A binder at this site on the DUF1579 domain-containing protein, from the Bacteroidota/Chlorobiota group, had to meet two kinds of chemistry at once. Aromatic and aliphatic side chains offered a surface to bury, while a neighbouring loop carried acidic, basic and amide groups that would need partners if covered.

Target sequence: MKKLVFISLLALSSVSVFSQEHFKELNFLIGKWQGVESGVAGDGIGFRTYEYDLNDHYIFLKNQSSFPISEQKPIGEVHRNVGIFSYNSNTSAIVLREFHVEGFTNVYELDRKLSSSEKLVFITREIENNPGNWKARSTINKISGDEFIETFEIAFDGENYKPFLKNHWHRVR

Starting nanobody (VHH) sequence: QVQLVESGGGLVQAEGSLRLSCLVSGDVDPLVNAGWYRQAPGKQREFVARIGLFGRTFYADSVRGRFTISKDNSKKTLYLQMGSLQPEDTAVYYCRLDDGDSYWGQGTQVTVSS

The two are predicted to dock like this:
Amino acid sequence: MKKLVFISLLALSSVSVFSQEHFKELNFLIGKWQGVESGVAGDGIGFRTYEYDLNDHYIFLKNQSSFPISEQKPIGEVHRNVGIFSYNSNTSAIVLREFHVEGFTNVYELDRKLSSSEKLVFITREIENNPGNWKARSTINKISGDEFIETFEIAFDGENYKPFLKNHWHRVR
Amino acid sequence: QVQLVESGGGLVQAEGSLRLSCLVSGDVDPLVNAGWYRQAPGKQREFVARIGLFGRTFYADSVRGRFTISKDNSKKTLYLQMGSLQPEDTAVYYCRLDDGDSYWGQGTQVTVSS
């Protein structure tokens, strides 16, 4: 502990060994975000938080997207989803489970071959309550510590991904 | 090209039921944003119901609890189950699909007699 005091003088001691070892590439996400949402799903505004919980073994995601009244959405829409990042030591995988107001669950794994320090690619290994054997891909392109672009794509045939949603996220606070 | 064809309209007594179908043909993905609209004589076209890609449903207040929207992606078909029909539900009913472009059907007449 004595050497951690010297190294972490400016850093909060809340960063655990587990989070440093397994979630390093996700740490920039921690905090609160506002996004401008576009795509086939409609145009809207997103609010999102990412927080460590349960002794820093997990990252919890909470999201709300608000779509104003438009021709595509005649009475508007509010969409909510929540998610949990976990590390599976048996497979050395980062897993994201996202639960949606529609009742489907996307079980993603981080694809390390397609990912880098600036680009995180999550591909579903399973969609619970899947409407049609679809696959989903979520890509986070880091612009800075305070800005990222997220794209959500669907492969209706299980192979060819098509754009569905794009969100441009800026950190708040 | 994408075509939408409504069917299942007709004349029905008040408090009766009808089921509308909309068959989508052409090269389209699963029904991303699909819905029903209606237009009574001399009135503007109004929203009735829509269903999202993942099955979430949305209804106009005037039909909530009486109408049910559903879809079958494998058959490329959108449905509207209409119950407890009233004379004010009399209109031409149109289906609409949004998949990046907007498509409309030609409509099916629903007439509710007292």

Residues were numbered sequentially along each chain, not by an antibody scheme. All structures and binding outcomes were predicted from models of the complex, and none was measured. Each candidate was made from the best design so far, called the parent sequence, and compared with it.

The first candidate combined L53Y and R56N in CDR2 with D99L in CDR3. Binder L53 had packed against target W134, F156 and F164, R56 had touched target V101 and E102 and hydrogen-bonded to the V78 backbone, and D99 had grazed target V40. Predicted binding under these replacements was greatly impaired, and the parent sequence stood. Y53 retained only target F164, N56 touched E102 and hydrogen-bonded to E77, and L99 found no steady partner. Reduced aromatic packing and the lost backbone bond may both have mattered.

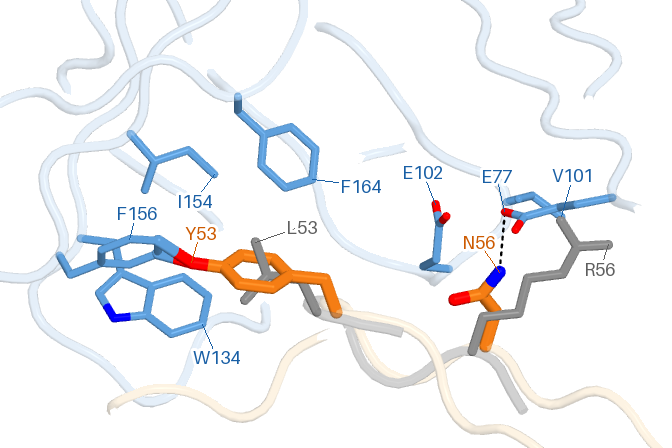
L53Y and R56N with target E77, E102, W134, F156 and F164, showing old side chains in gray, new ones in orange and target residues in blue. These views use one predicted model apiece and draw its polar contacts as dashes; the text goes by what most predictions agree on, which may be fewer bonds.

Next came D29W in CDR1, where the aspartate had rested on target F156 and formed a salt bridge with K162. Introducing it raised the binder's predicted affinity, and this became the parent sequence. The tryptophan spread across target V40, F156, K162, P163 and F164. Burying a broad ring against this largely nonpolar patch probably outweighed the lost charge pair.

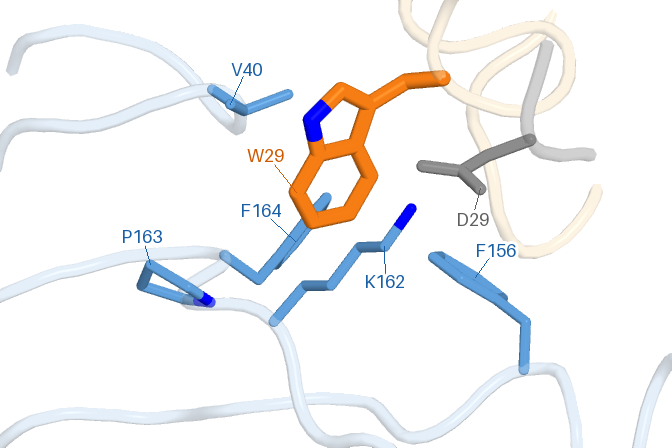
D29W with target V40, F156, K162, P163 and F164.

G100Y replaced a CDR3 glycine that had only brushed target Q72. The variant was predicted to leave the binder less able to bind, and was dropped. The tyrosine packed on target V40 and hydrogen-bonded to the P163 backbone, while binder R96 lost its bond to the target E71 backbone. These contacts did not clearly explain the decline, though the loop may have needed glycine's flexibility.

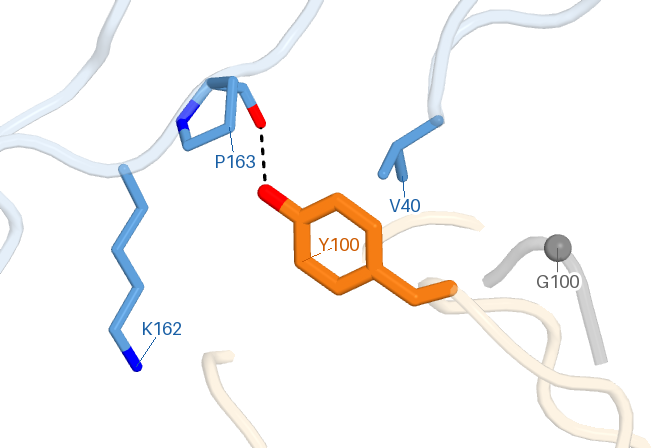
G100Y with target V40, K162 and P163.

P30D, N33D and D99T were tried together. In CDR1, P30 had touched target F156, and N33 had packed on target Q72 and hydrogen-bonded to K73; D99 had scarcely reached target V40. Within the binder, these changes increased modelled affinity, and all were carried forward. D30 and T99 kept much the same contacts, while D33 gained a salt bridge with target K73 and a hydrogen bond to Q72, despite lying near the like-charged E77. Binder R50 also settled against target K73, and R96 lost its backbone bond here too. The new charge pair was a plausible source of the gain, but no replacement was tested alone.

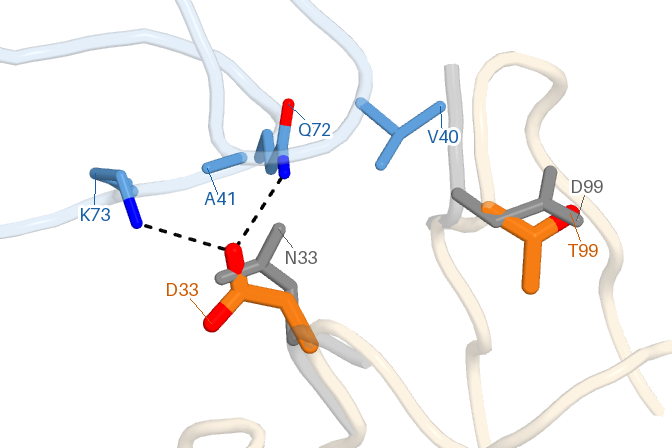
N33D and D99T with target V40, A41, Q72 and K73.

Another candidate joined D30Q, R50P and D98P. Binder D30 had touched target F156, R50 in CDR2 had lain against target K73 while forming a salt bridge with E77, and D98 in CDR3 had packed on target Q72. Carrying these, the binder was expected to bind far worse than the parent sequence, which was kept. No reliable bound arrangement emerged. Proline restricts the backbone and lacks an amide hydrogen, so distortion was a possible cause, as was removal of the salt bridge.

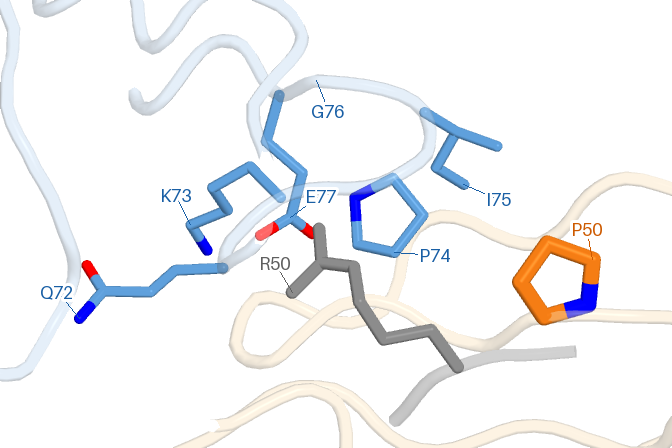
R50P with the target stretch from Q72 to E77.

D30A shortened the binder aspartate that sat on target F156. Computed binding under this replacement was improved, making it the new parent sequence. Alanine held the same contact, and nothing else changed detectably. A methyl group was presumably easier to place beside an aromatic ring than a carboxylate, which is costly to strip of water.

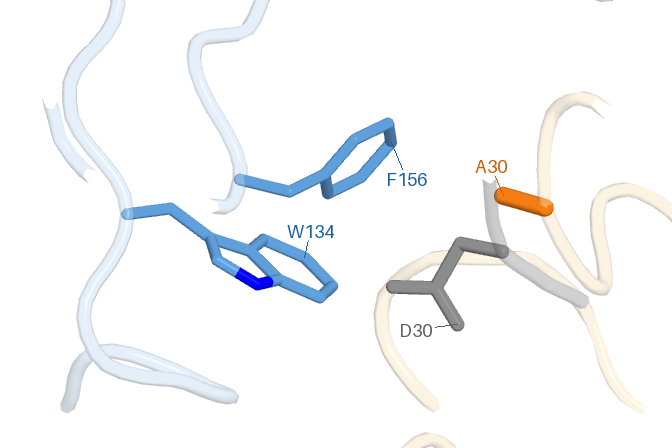
D30A with target W134 and F156.

Y59V altered a CDR2 tyrosine that had made only glancing contact with target I75. Introducing it kept predicted affinity about the same, and the parent sequence was not replaced. Valine was equally remote from the target, suggesting that this side chain contributed little to the interface.

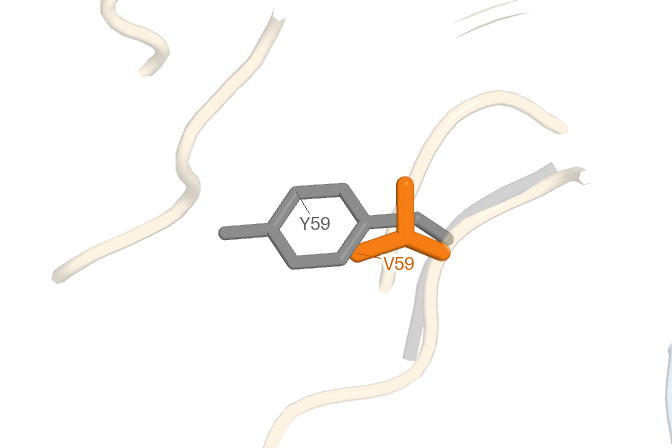
Y59V, with no target residue close enough to be drawn.

D33I changed the binder aspartate that had hydrogen-bonded to target Q72 and paired with K73. The models left this variant far less able to bind, and it was discarded. Isoleucine touched only target A41. Binder L53 gained target I154, but W29 slipped off target V40 and F54 off target F164. A hydrocarbon could not satisfy the amide and amine of the target loop, and the disturbance appeared to spread to the aromatic contacts.

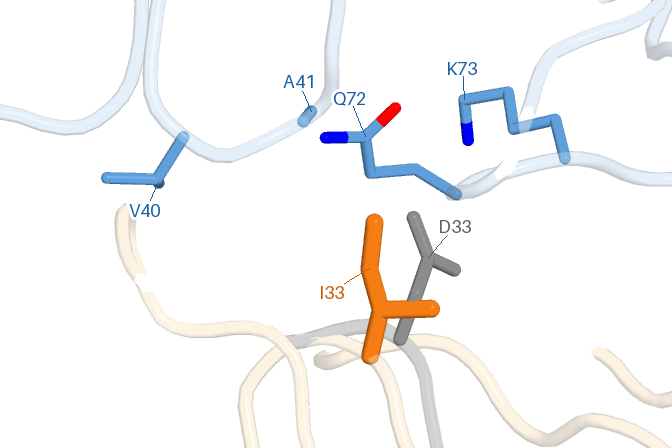
D33I with target V40, A41, Q72 and K73.

W29V, D33R and L53M formed the next candidate. Binder W29 had covered the target patch around F156 and hydrogen-bonded to the P163 backbone, D33 had engaged target Q72 and K73, and L53 had packed on target W134 and F164. Together the changes sharply decreased predicted affinity, so none was kept. The binder could not be placed with confidence. Valine offered much less surface than tryptophan, and arginine would have brought positive charge toward target K73, but the effects could not be separated.

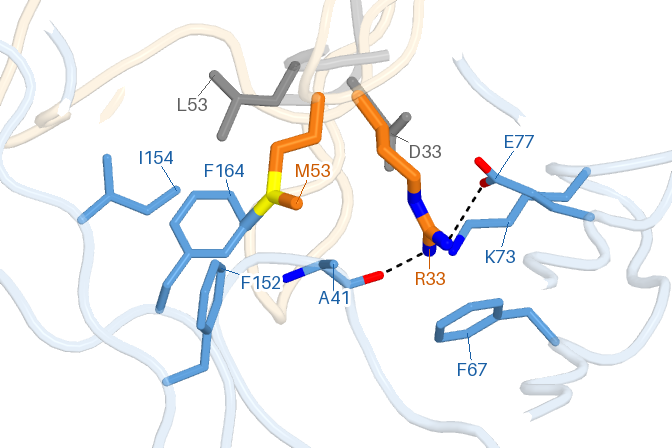
D33R and L53M with target A41, K73, E77, F152, I154 and F164.

D98A removed the carboxylate of the CDR3 residue lying against target Q72. Carrying it, the binder was predicted to bind worse than the parent sequence, which remained in place. Alanine still touched target Q72, while the hydrogen bond to the target E71 backbone passed from binder Y37 to R96. The aspartate may have helped position its surroundings, though the contacts gave no clear explanation.

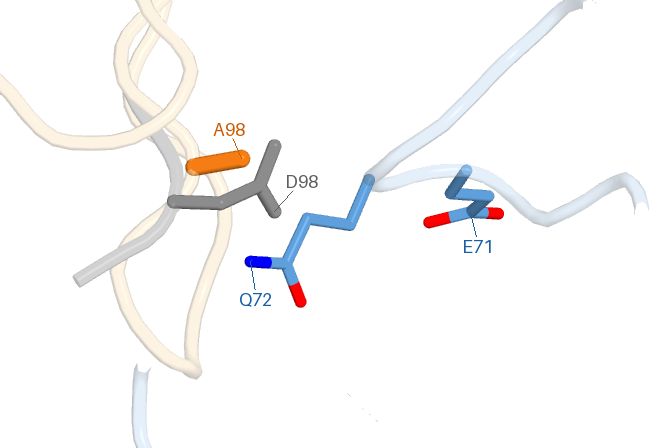
D98A with target E71 and Q72.

D98E lengthened that same binder aspartate beside target Q72 by a methylene group. Modelled binding was severely impaired, and the replacement was rejected. Glutamate still packed on target Q72, and binder R96 gained the bond to the target E71 backbone, but W29 lost target F164. Charge alone was evidently insufficient. Taken with the alanine result, this suggested a need for aspartate's particular reach and polarity.

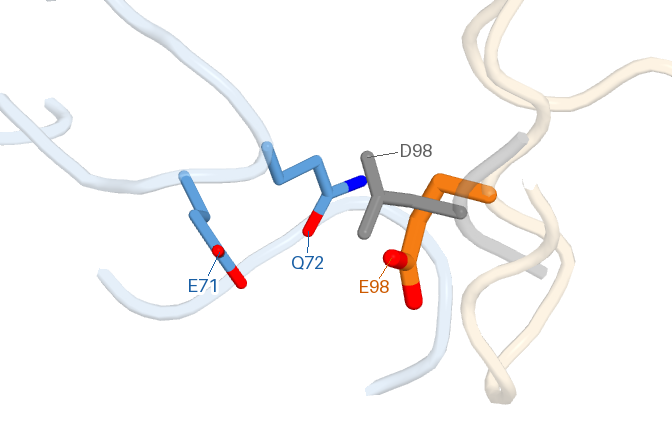
D98E with target E71 and Q72.

R50Y substituted the binder arginine that had formed a salt bridge with target E77, close to the like-charged K73. Introducing it greatly lowered expected affinity, and the parent sequence was retained. The modelling gave no trustworthy complex. Any relief of repulsion from target K73 apparently failed to offset losing the partner for E77, or fitting a rigid ring into this polar space.

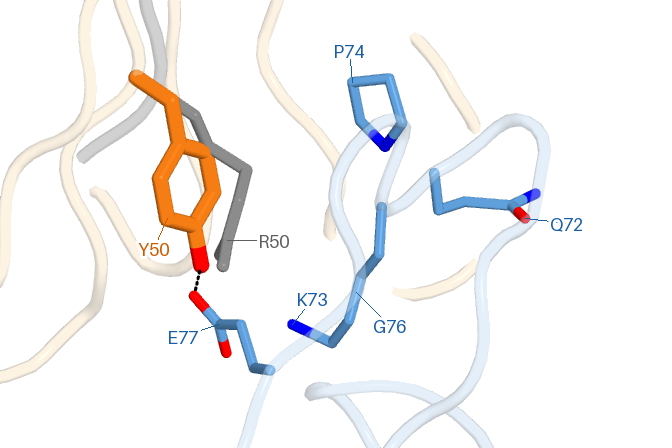
R50Y with target Q72, K73, P74, G76 and E77.

F54I changed a CDR2 phenylalanine nestled among target E102, F104, W134, F152, I154 and F164. This variant was predicted to be less able to bind and went no further. Isoleucine reached only target E102 and F104. Although hydrophobic, the shorter, branched side chain probably left much of the pocket empty.

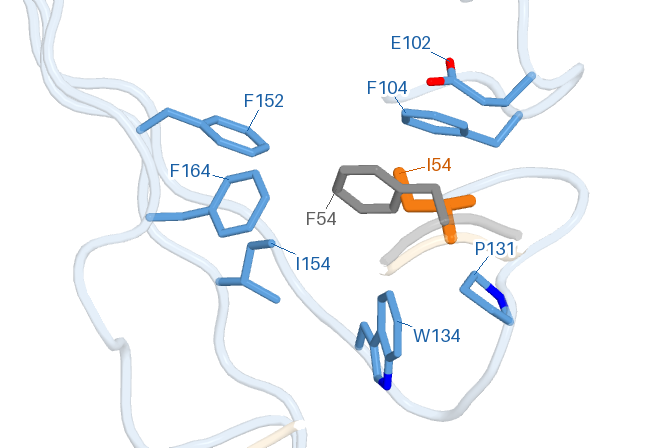
F54I with target E102, F104, W134, F152, I154 and F164.

A30Y, Y59S and D98R were introduced as a set. Binder A30 had touched target F156, Y59 had skimmed target I75, and D98 had packed on target Q72. These changes markedly decreased computed affinity and were set aside. Y30 added packing and a hydrogen bond with target W134, while S59 and R98 kept the old contacts. Binder R56 and R96 gained polar bonds to target E77 and E71, respectively, but W29 lost target V40 and F164, and binder V32 also lost F164. Disturbed CDR1 packing or the reversed charge at binder position 98 could have outweighed the additions.

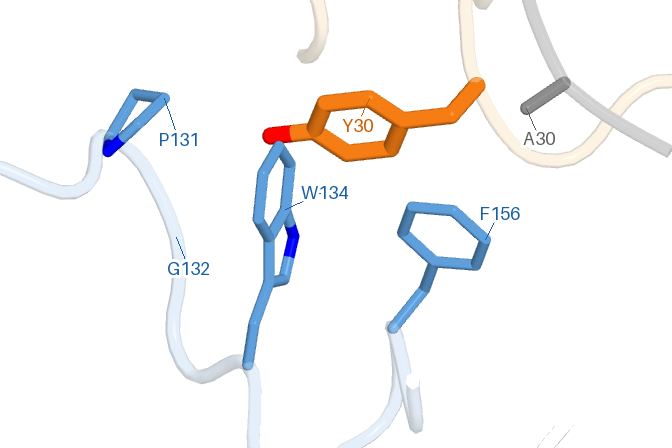
A30Y with target P131, G132, W134 and F156.

A further candidate combined F58V, R96S and G100D. Binder F58 in CDR2 had packed on target I75 and E77, while in CDR3, R96 had formed a salt bridge with target E71 and G100 had lain at the edge of target V40. Carrying them, the binder was predicted to bind much worse than the parent sequence, which stayed unchanged. Its position on the target was uncertain. Losing both an aromatic contact and a charge pair may have loosened its hold on the target loop, though no single replacement could be blamed.

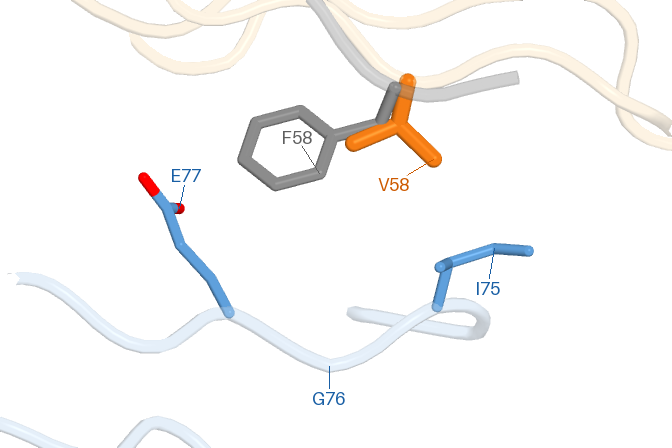
F58V with target I75, G76 and E77.

R50Q, F54W and R56N all lay in CDR2. Binder R50 had paired with target E77, F54 had filled the pocket beside target F104, and R56 had touched target V101 and bonded to the V78 backbone. Predicted binding under this combination was heavily impaired, and it was not adopted. Q50 bonded to the target Q72 backbone and touched P74, N56 touched only target E102, and binder R96 replaced Y37 at the target E71 backbone. W54 kept target E102, F104 and W134 and added P131, but missed F152, I154 and F164. The larger ring may have sat too shallowly, although losing the arginines could equally have been responsible.

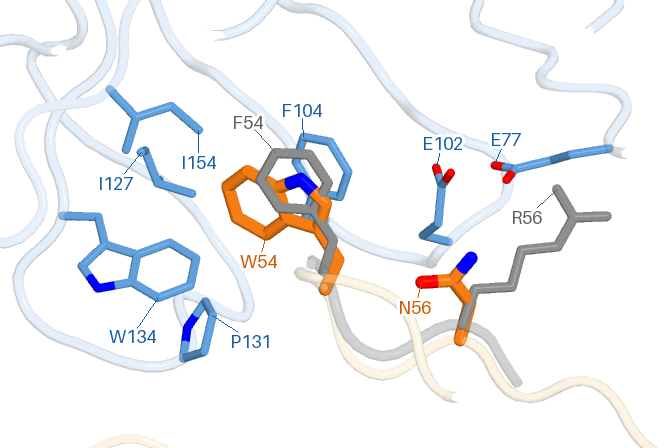
F54W and R56N with target E77, E102, F104, P131, W134 and I154.

The best design overall was the one produced by D30A, which differed from the start by D29W, P30A, N33D and D99T. It was predicted to bind far better than the starting nanobody, with a confidently modelled interface.

Final sequence: QVQLVESGGGLVQAEGSLRLSCLVSGDVWALVDAGWYRQAPGKQREFVARIGLFGRTFYADSVRGRFTISKDNSKKTLYLQMGSLQPEDTAVYYCRLDTGDSYWGQGTQVTVSS

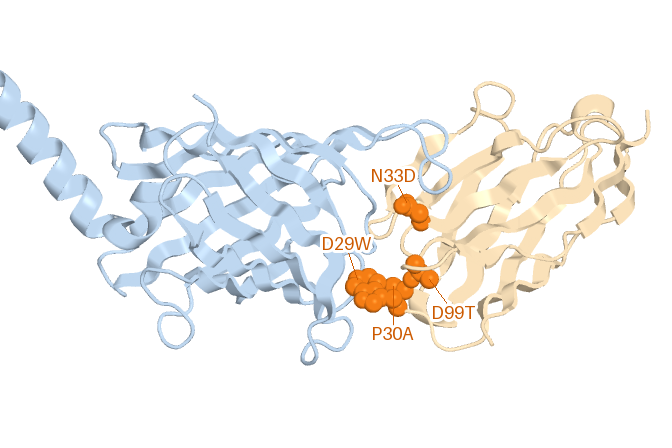
The whole final complex, with the target pale blue, the binder pale orange and side chains that differ from the start as orange spheres.

On the target's nonpolar surface, the predictions favored a broad aromatic at binder position 29 over target V40, F156 and K162 to F164, a small uncharged residue at 30, and phenylalanine at 54 in the pocket lined by target F104, W134, F152 and I154. Along the target's polar loop, they favored aspartate at binder position 33 for target Q72 and K73, arginine at 50 for target E77, and aspartate specifically at 98 beside target Q72. Binder L53, R56, F58 and R96 also supported the interface, but were changed only in combinations, so the case for each was less certain. Position 59 tolerated valine.

The predictions argued against a hydrocarbon at binder position 33, an aromatic at 50 or 100, a smaller aliphatic at 54, and either trimming or lengthening 98. New contacts alone did not ensure a predicted gain, particularly when binder W29 lost part of its packing.